The target is a YlbF family regulator from Kandleria.

Target sequence: MIYDLVADFVSSLKDEDIYKTYIEARQRVVSHETLSREIRTLERYRDEKEALSQYGEYANTKELDEKISKQRLLIDSYEEMREYRKALLDLNNYLDELNSIIFANISDELVLGRMGKIYARHRR

Starting binder: MSKKEKKRKKEVKEFIKAFKKARKVFMEILKEIFSDPIFNEFEKEIVFKNYEIEEEKLSKFVKEGILTKEEKRKLLKKEKKKYKKLLGE

Backbone model:
């Protein structure tokens, strides 16, 4: 069945260059001592903001919002972070495309199976 | 129960089985992506885009009469919980 073929293909995704590129880019971020520390700093600011929101001190979040915004800009200035984001987007777009093929073939099999032909989808 | 209704129930059961198998493989890949929680903040929006695409496609199956609205809602509720767990929510 077509679902089994697509599932088998997705299971072999870990051997694909697009997945390997993503993992390598992610590892460069994790192993970059300064960048990973800046990411953890951003996480601390977010946790602090969430805690303040629970106490209803909205006037005090302005300074923290500014720190968060500056920290995001700092993190995004690293080439390793930009390469990671590009690789993640590329991987996600590839997964979106596979997901769309799966759903299109499910619909075609159910409809065309009743009418006798896999005709209109021309998937290679 | 009529023959027509029994055939539809069998087709829906086969659809749900195939859907769950494909989603299991996708979820295994997503688990690998989210293996380090430090990245969850940057990946949340992208991952939820995949959920929205899934919702749109299931809505097409409802429009085509393959699924009922109730069957779509049950599948999406389960999928939403899986995405939330994956993101540490």
């Amino acid at each position: 069945m077509i679902y089994d073929l697509v599932a088998d293909f997705v299971s072999s995704l870990k051997d694909e260059d697009i997945y390997k590129t993503y993992i390598e880019a992610r590892q460069r971020v994790v192993s970059h001592e300064t960048l990973s520390r800046e990411i953890r700093t951003l996480e601390r600011y977010r946790d602090e903001k969430e805690a303040l929101s629970q106490y209803g001190e909205y006037a005090n979040t302005k300074e923290l919002d500014e720190k968060i915004s500056k920290q995001r800009l700092l993190i995004d200035s690293y080439e390793e972070m930009r390469e990671y984001r590009k690789a993640l987007l590329d991987l996600n777009n590839y997964l979106d495309e596979l997901n769309s093929i799966i759903f299109a073939n499910i619909s075609d099999e159910l409809v065309l199976g009743r009418m006798g032909k896999i005709y209109a989808r021309h998937r290679r | 129960m009529s023959k027509k209704e029994k055939k539809r129930k069998k087709e829906v059961k086969e659809f749900i089985k195939a859907f769950k198998k494909a989603r299991k493989v996708f979820m295994e890949i997503l688990k690998e992506i989210f293996s380090d929680p430090i990245f969850n903040e940057f990946e949340k929006e992208i991952v939820f885009k995949n959920y929205e695409i899934e919702e749109e496609k299931l809505s097409k199956f409802v429009k085509e009469g393959i699924l009922t609205k109730e069957e779509k809602r049950k599948l999406l509720k389960k999928e939403k919980k899986k995405y939330k767990k994956l993101l540490g929510e």

None of these binders has been made or tested; all structures and binding outcomes are computed predictions.

## Design 1

Q: In the starting binder, our first reference, R23 grazes target N99, V25 rests on target V10, and E43 hydrogen-bonds to target Y22 and Y84. Should I worry about R23D, V25F and E43M?

A: No, predicted binding is about the same, and the reference stays. The variant has no reliable pose to explain this tolerance.

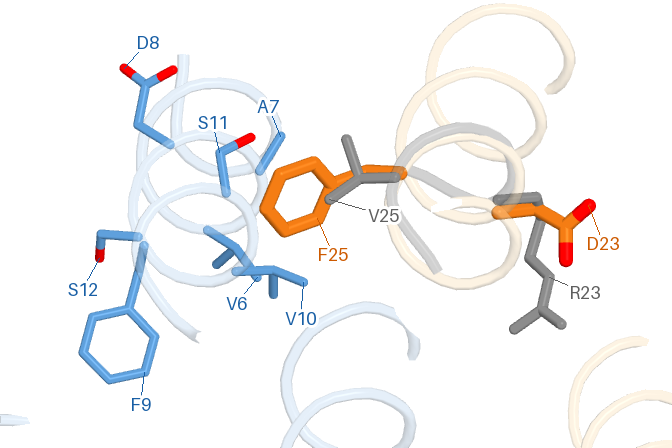
V25F and R23D near target V6 and V10, with old side chains gray, new ones orange and target residues blue. Each close-up shows one of several predicted models, with close polar atoms joined by dashes; a bond that most other predictions lack is treated as absent in the text.

## Design 2

Q: Binder D36 brushes target R26 and V30, L58 meets target F103, and I66 meets target L110. True or false: D36P, L58A and I66Q change binding very little.

A: False; predicted binding deteriorates. The new contacts are uncertain, but shortening one hydrophobic side chain and making another polar may weaken packing.

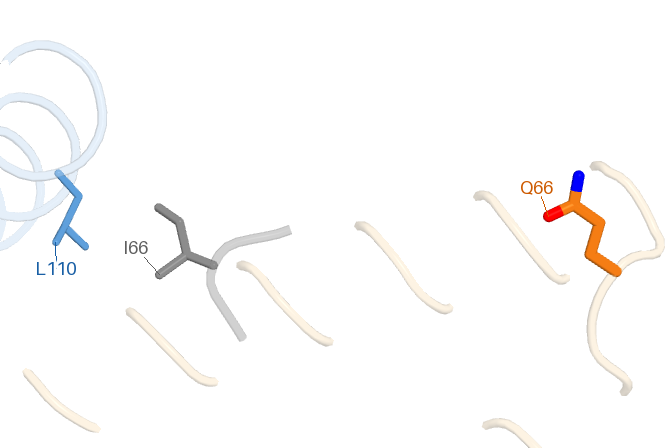
I66Q beside target L110.

## Design 3

Q: Binder E32 and I33 make backbone hydrogen bonds with target R26, I33 also touches target Y22, and K57 hydrogen-bonds to target S100. Would E32N, I33R and K57R make the complex more or less stable?

A: Less stable, by prediction. No clear pose emerges, though the added positive charge may sit poorly near target R26.

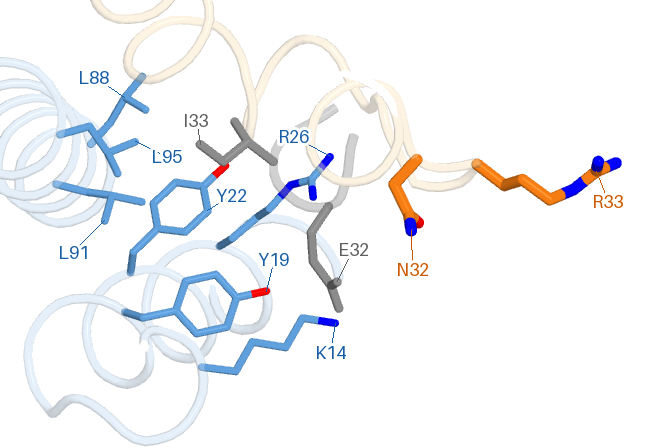
I33R and E32N near target K14, Y22 and R26.

## Design 4

Q: Binder I33 and E43 both contact target Y22, while F42 nestles among target I39, L42, I75, M81 and R85. Do I33K, F42L and E43D give better affinity than the reference has?

A: No, predicted affinity is poorer. The placement is unresolved; lysine may suit a packing position badly, and the two shorter side chains may miss their partners.

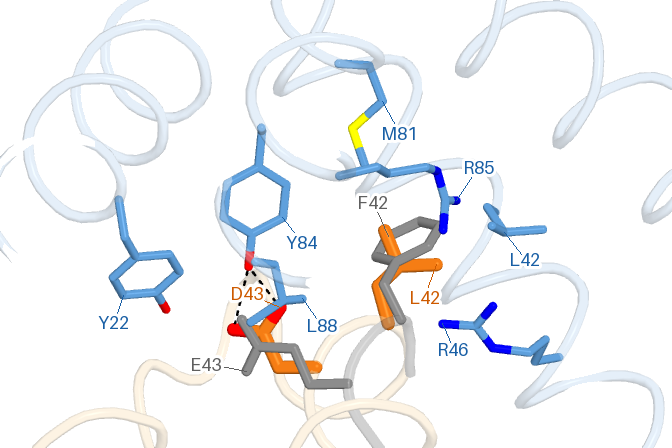
F42L and E43D near target Y22, M81 and Y84.

## Design 5

Q: Binder V25 touches target V10, E43 bonds to target Y22 and Y84, and K57 bonds to target S100. What's the verdict on V25Y, E43V and K57I?

A: Unfavorable: weaker predicted binding, with no dependable pose. Valine and isoleucine cannot make side-chain hydrogen bonds, but design 1 tolerates losing E43, so that loss alone is a doubtful explanation.

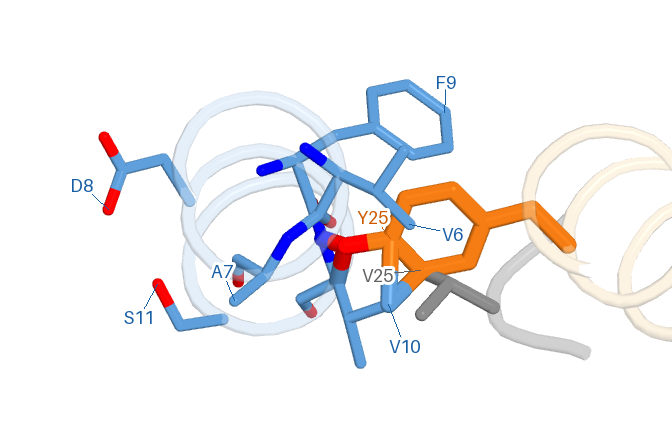
V25Y beside target V6 and V10.

## Design 6

Q: Binder A22, R23 and F34 lightly touch target I102, N99 and R26, respectively. Is there reason to worry about A22W, R23Y and F34D?

A: Yes, binding is predicted to worsen. The geometry is uncertain, but two adjacent aromatic rings might crowd the binder's first helix against the target.

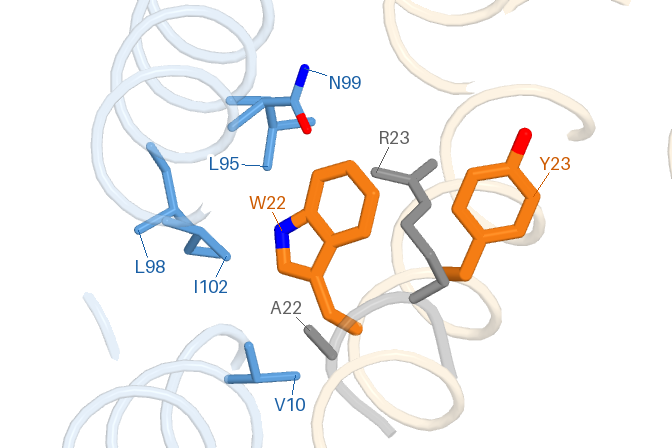
A22W and R23Y near target N99 and I102.

## Design 7

Q: Binder E11 has no lasting target contact, D36 skims target R26, and E43 bonds to target Y22 and Y84. True or false: E11P, D36L and E43T hardly affect binding.

A: False; modelled binding weakens. No trustworthy pose shows why, although proline could disturb the first helix.

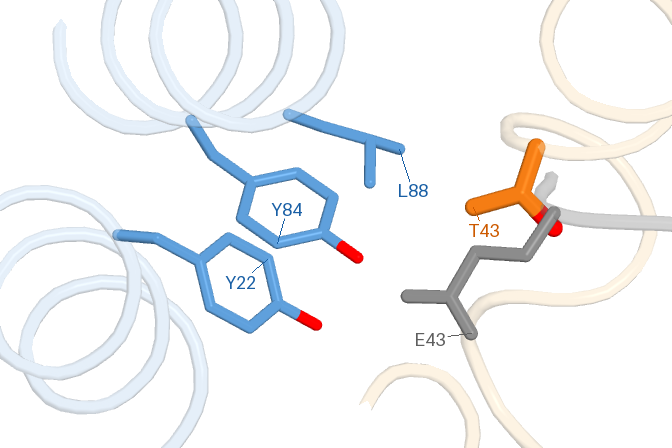
E43T near target Y22, Y84 and L88.

## Design 8

Q: Binder A22 grazes target I102. On the second helix, I46 lies against target L88 and L89, and N50 hydrogen-bonds to target N92. With A22N, I46V and N50Q, is the complex more or less stable?

A: Far more stable, by prediction, and this becomes the reference. The binder shifts: N22 meets target I102 and I106, and V46 meets target L88 and N92. Q50 lies on target L95 and hydrogen-bonds to target N92, D96 and N99. Glutamine's extra reach plausibly enables this network, though no change can be credited separately.

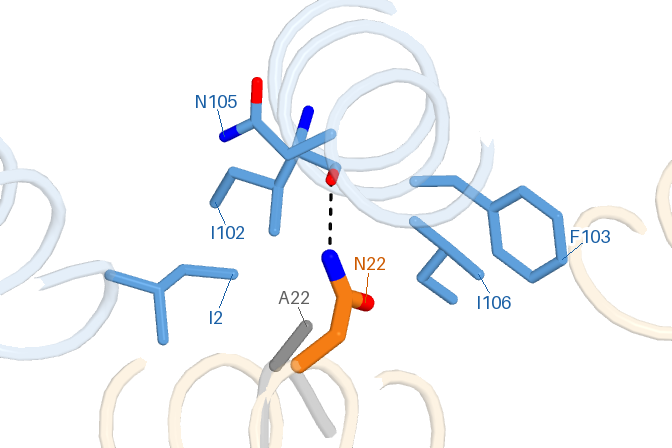
A22N near target I102 and I106.

## Design 9

Q: Binder P37, in a loop, has no regular target partner; E54 touches target F103, and K57 touches target S100 and F103. Do P37F, E54N and K57R improve on the reference's affinity?

A: No, predicted affinity is far poorer, and the pose is unclear. Losing proline may loosen the loop, or packing around target F103 may suffer.

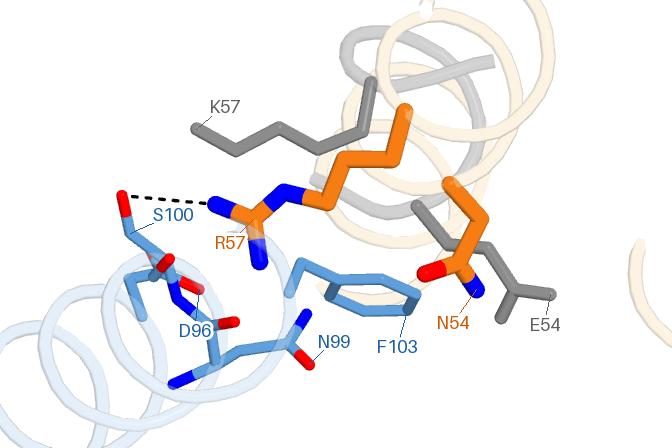
K57R and E54N near target S100 and F103.

## Design 10

Q: Binder K21 leans on target Y3, while K7 and K78 have no persistent target contacts. What's the verdict on K7E, K21E and K78E?

A: Favorable: stronger predicted binding, making this the reference. E21 only brushes target I2, and E7 and E78 remain unengaged. Elsewhere, binder V25, F26 and I29 gain contacts with target I2, L98 and F9, respectively. The changed residues' own contacts don't explain the gain; a less positive overall charge may help.

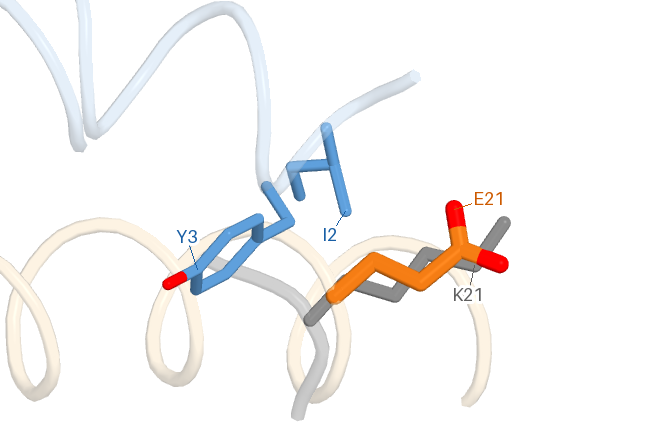
K21E beside target I2 and Y3.

## Design 11

Q: Binder A18 skims target I106 and E109, E41 forms salt bridges with target R46 and R72, and K57 rests on target S100 and F103. Should A18L, E41R and K57R worry me?

A: Yes, predicted binding worsens greatly. The new contacts are unresolved, but arginine at 41 would probably repel the target arginines that glutamate attracts.

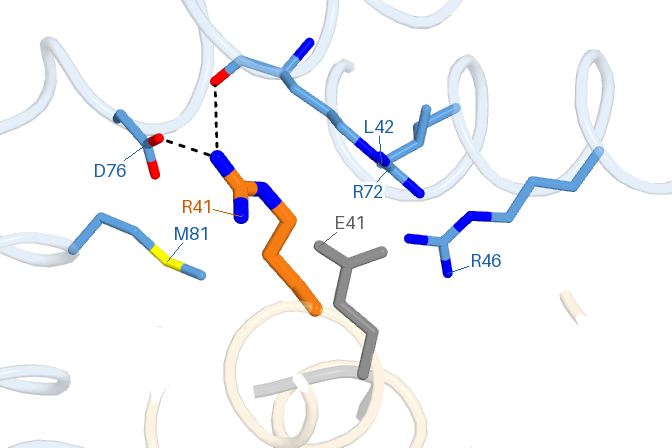
E41R near target R46 and R72.

## Design 12

Q: Binder E28 touches target V6, P37 lacks a consistent partner, and E41 pairs with target R46 and R72. True or false: E28K, P37F and E41R leave binding much as it is.

A: False; predicted binding deteriorates sharply, with no settled pose. Charge reversal at 41 is again a suspect, though either other change could contribute.

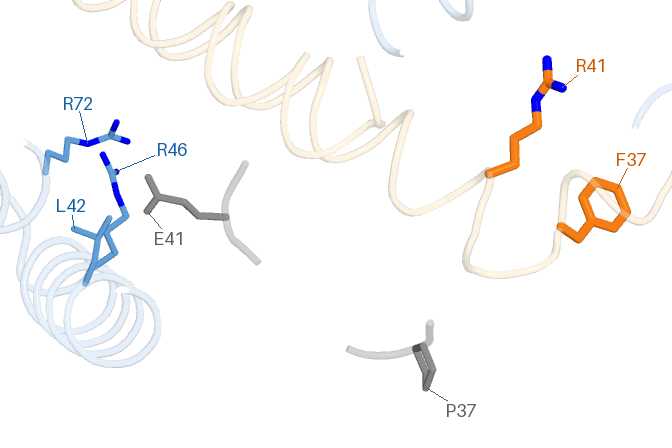
E41R and P37F with target L42, R46 and R72.

## Design 13

Q: Binder E21 grazes target I2, R23 bonds to target N99 and touches target F103, and E41 bridges target R46 and R72. Would E21M, R23T and E41R stabilize or destabilize the complex?

A: It is predicted to be far less stable. In a shifted pose, M21 reaches target I106 and T23 disengages. R41 pairs with target E43 and D47 but sits near the positive target R46. The new salt bridges apparently cannot offset the losses.

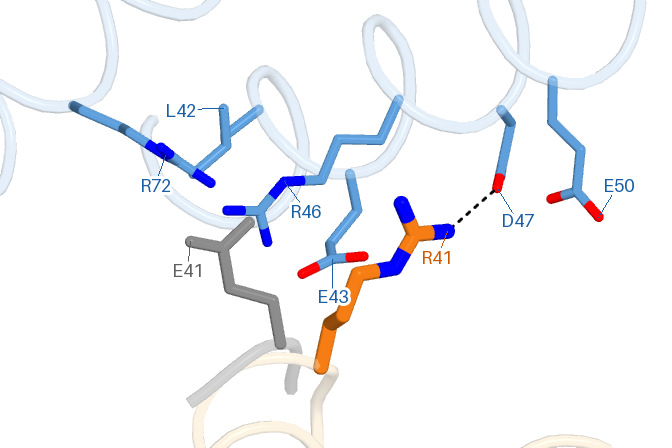
E41R among target E43, R46, D47 and R72.

## Design 14

Q: Binder R23 bonds to target N99, K49 forms a salt bridge with target D96, and Q50 hydrogen-bonds to both target residues. Do R23Y, K49Y and Q50R raise affinity?

A: No, computed affinity is much poorer. The placement is uncertain, but tyrosine cannot keep the salt bridge, and the bulky replacements likely disrupt this polar network.

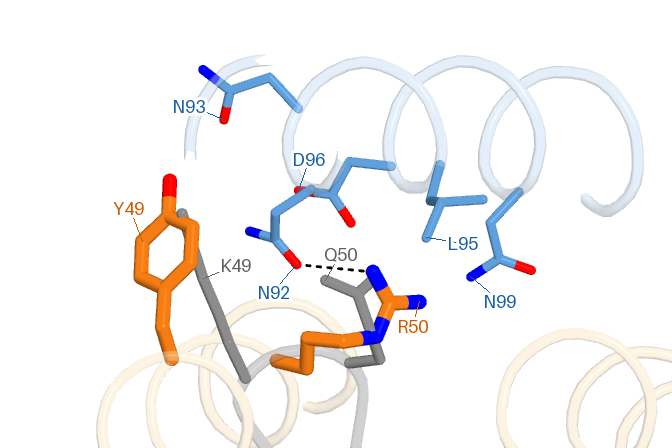
Q50R and K49Y near target D96 and N99.

## Design 15

Q: Binder V25 contacts target I2 and V6, L30 contacts target L95, and K57 contacts target S100 and F103. What's the verdict on V25L, L30V and K57Y?

A: Unfavorable: much weaker predicted binding. The binder moves, with L25 on target Y3 and V6 and Y57 keeping lysine's partners. V30 loses target L95, perhaps because valine is too short, and binder N22 loses its bond to the target I102 backbone.

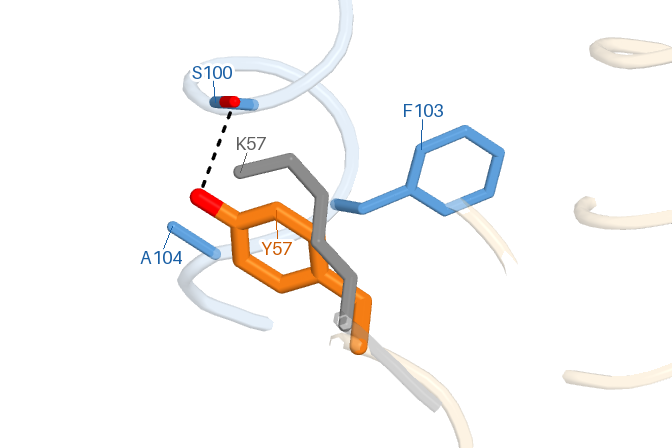
K57Y beside target S100 and F103.

## Design 16

Q: Binder F15 lies on target I106 and L110, A18 brushes target I106 and E109, and F42 meets target M81. Should I be concerned about F15Y, A18N and F42W?

A: Yes, binding is expected to worsen greatly. W42 touches target L42, I75, M81 and R85, and N18 grazes target I106, but Y15 trades its partners for target F103. Binder F19 also loses target I106. Added polarity may suit that hydrophobic patch poorly.

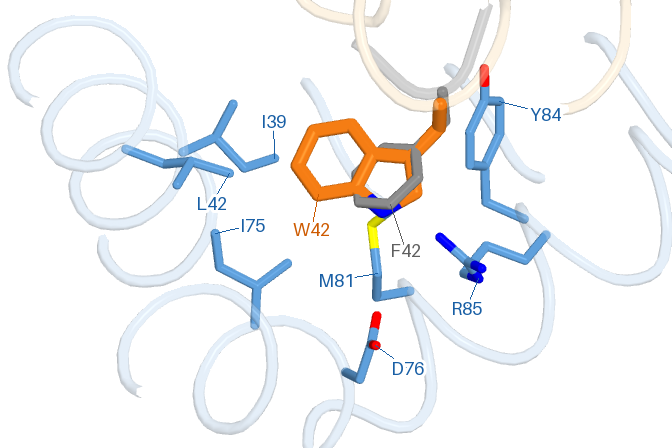
F42W among target L42, I75, M81 and R85.

## Design 17

Q: Binder F19 touches target F103 and I106, F26 touches target L98 and N99, and L30 touches target L95. True or false: F19M, F26M and L30V make little difference.

A: False; predicted binding falls steeply. In the altered pose, M19 meets target F103 and Y119, M26 meets target L95 and N99, and V30 again loses contact. Side-chain shape probably matters here as well as hydrophobicity.

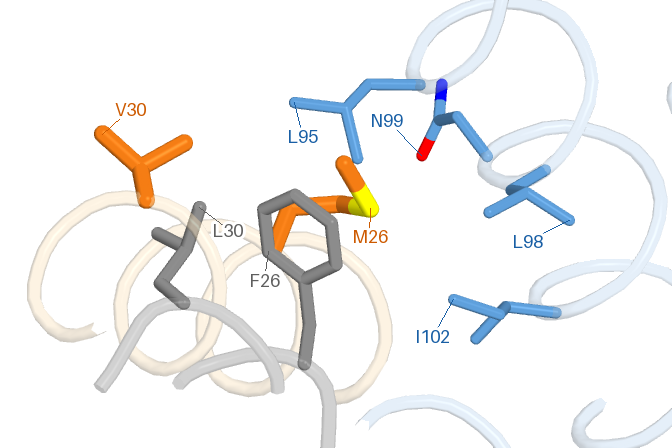
F26M and L30V near target L95, L98 and N99.

## Design 18

Q: Binder E7 has no stable target contact, V46 sits on target L88 and N92, and K57 on target S100 and F103. Would E7K, V46I and K57R leave the complex more or less stable?

A: Far less stable, by prediction. K7 stays unengaged, I46 adds target L89, and R57 turns to pair with target D96 and touch target Y119, H122 and R123. Binder F15 and F19 both lose target I106, which may outweigh the additions.

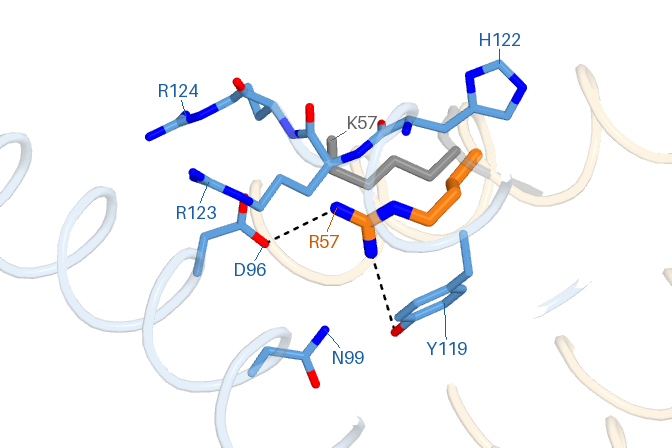
K57R near target D96, Y119, H122 and R123.

## The best design and what the target wants

Design 10 is the best overall, with far stronger predicted binding than the start. It carries A22N, I46V and N50Q, plus K7E, K21E and K78E.

Final binder: MSKKEKERKKEVKEFIKAFKENRKVFMEILKEIFSDPIFNEFEKEVVFKQYEIEEEKLSKFVKEGILTKEEKRKLLKEEKKKYKKLLGE

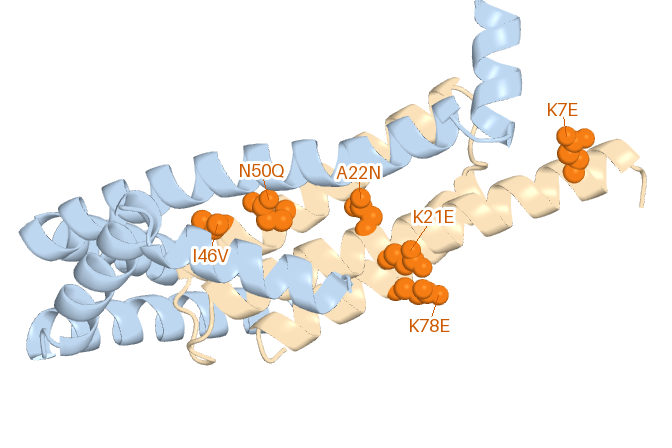
The final complex, with the target pale blue, the binder pale orange and side chains that differ from the start as orange spheres.

Every design combines changes, so lessons about single positions are inferences. The predictions favor a hydrophobic face on the binder's first helix: F15 and F19 over target F103, I106 and L110, V25 against target I2 and V6, and F26, I29 and L30 around target L95 and L98. Beside these, the small amide of binder N22 bonds to the target I102 backbone.

On the second helix, they favor acidic E41 facing target R46 and R72, compact V46 on target L88, basic K49 beside target D96, and the long amide of Q50 reaching target D96 and N99. Binder K57, L58 and F61 cover target F103. Binder E43 bonds to target Y22 and Y84, though one design tolerates its replacement.

The predictions argue against arginine at binder positions 41, 50 or 57, positive charge at 33, valine at 30, and replacing the first helix's contacting phenylalanines. New contacts elsewhere do not rescue the designs that pull binder F19 away from target I106.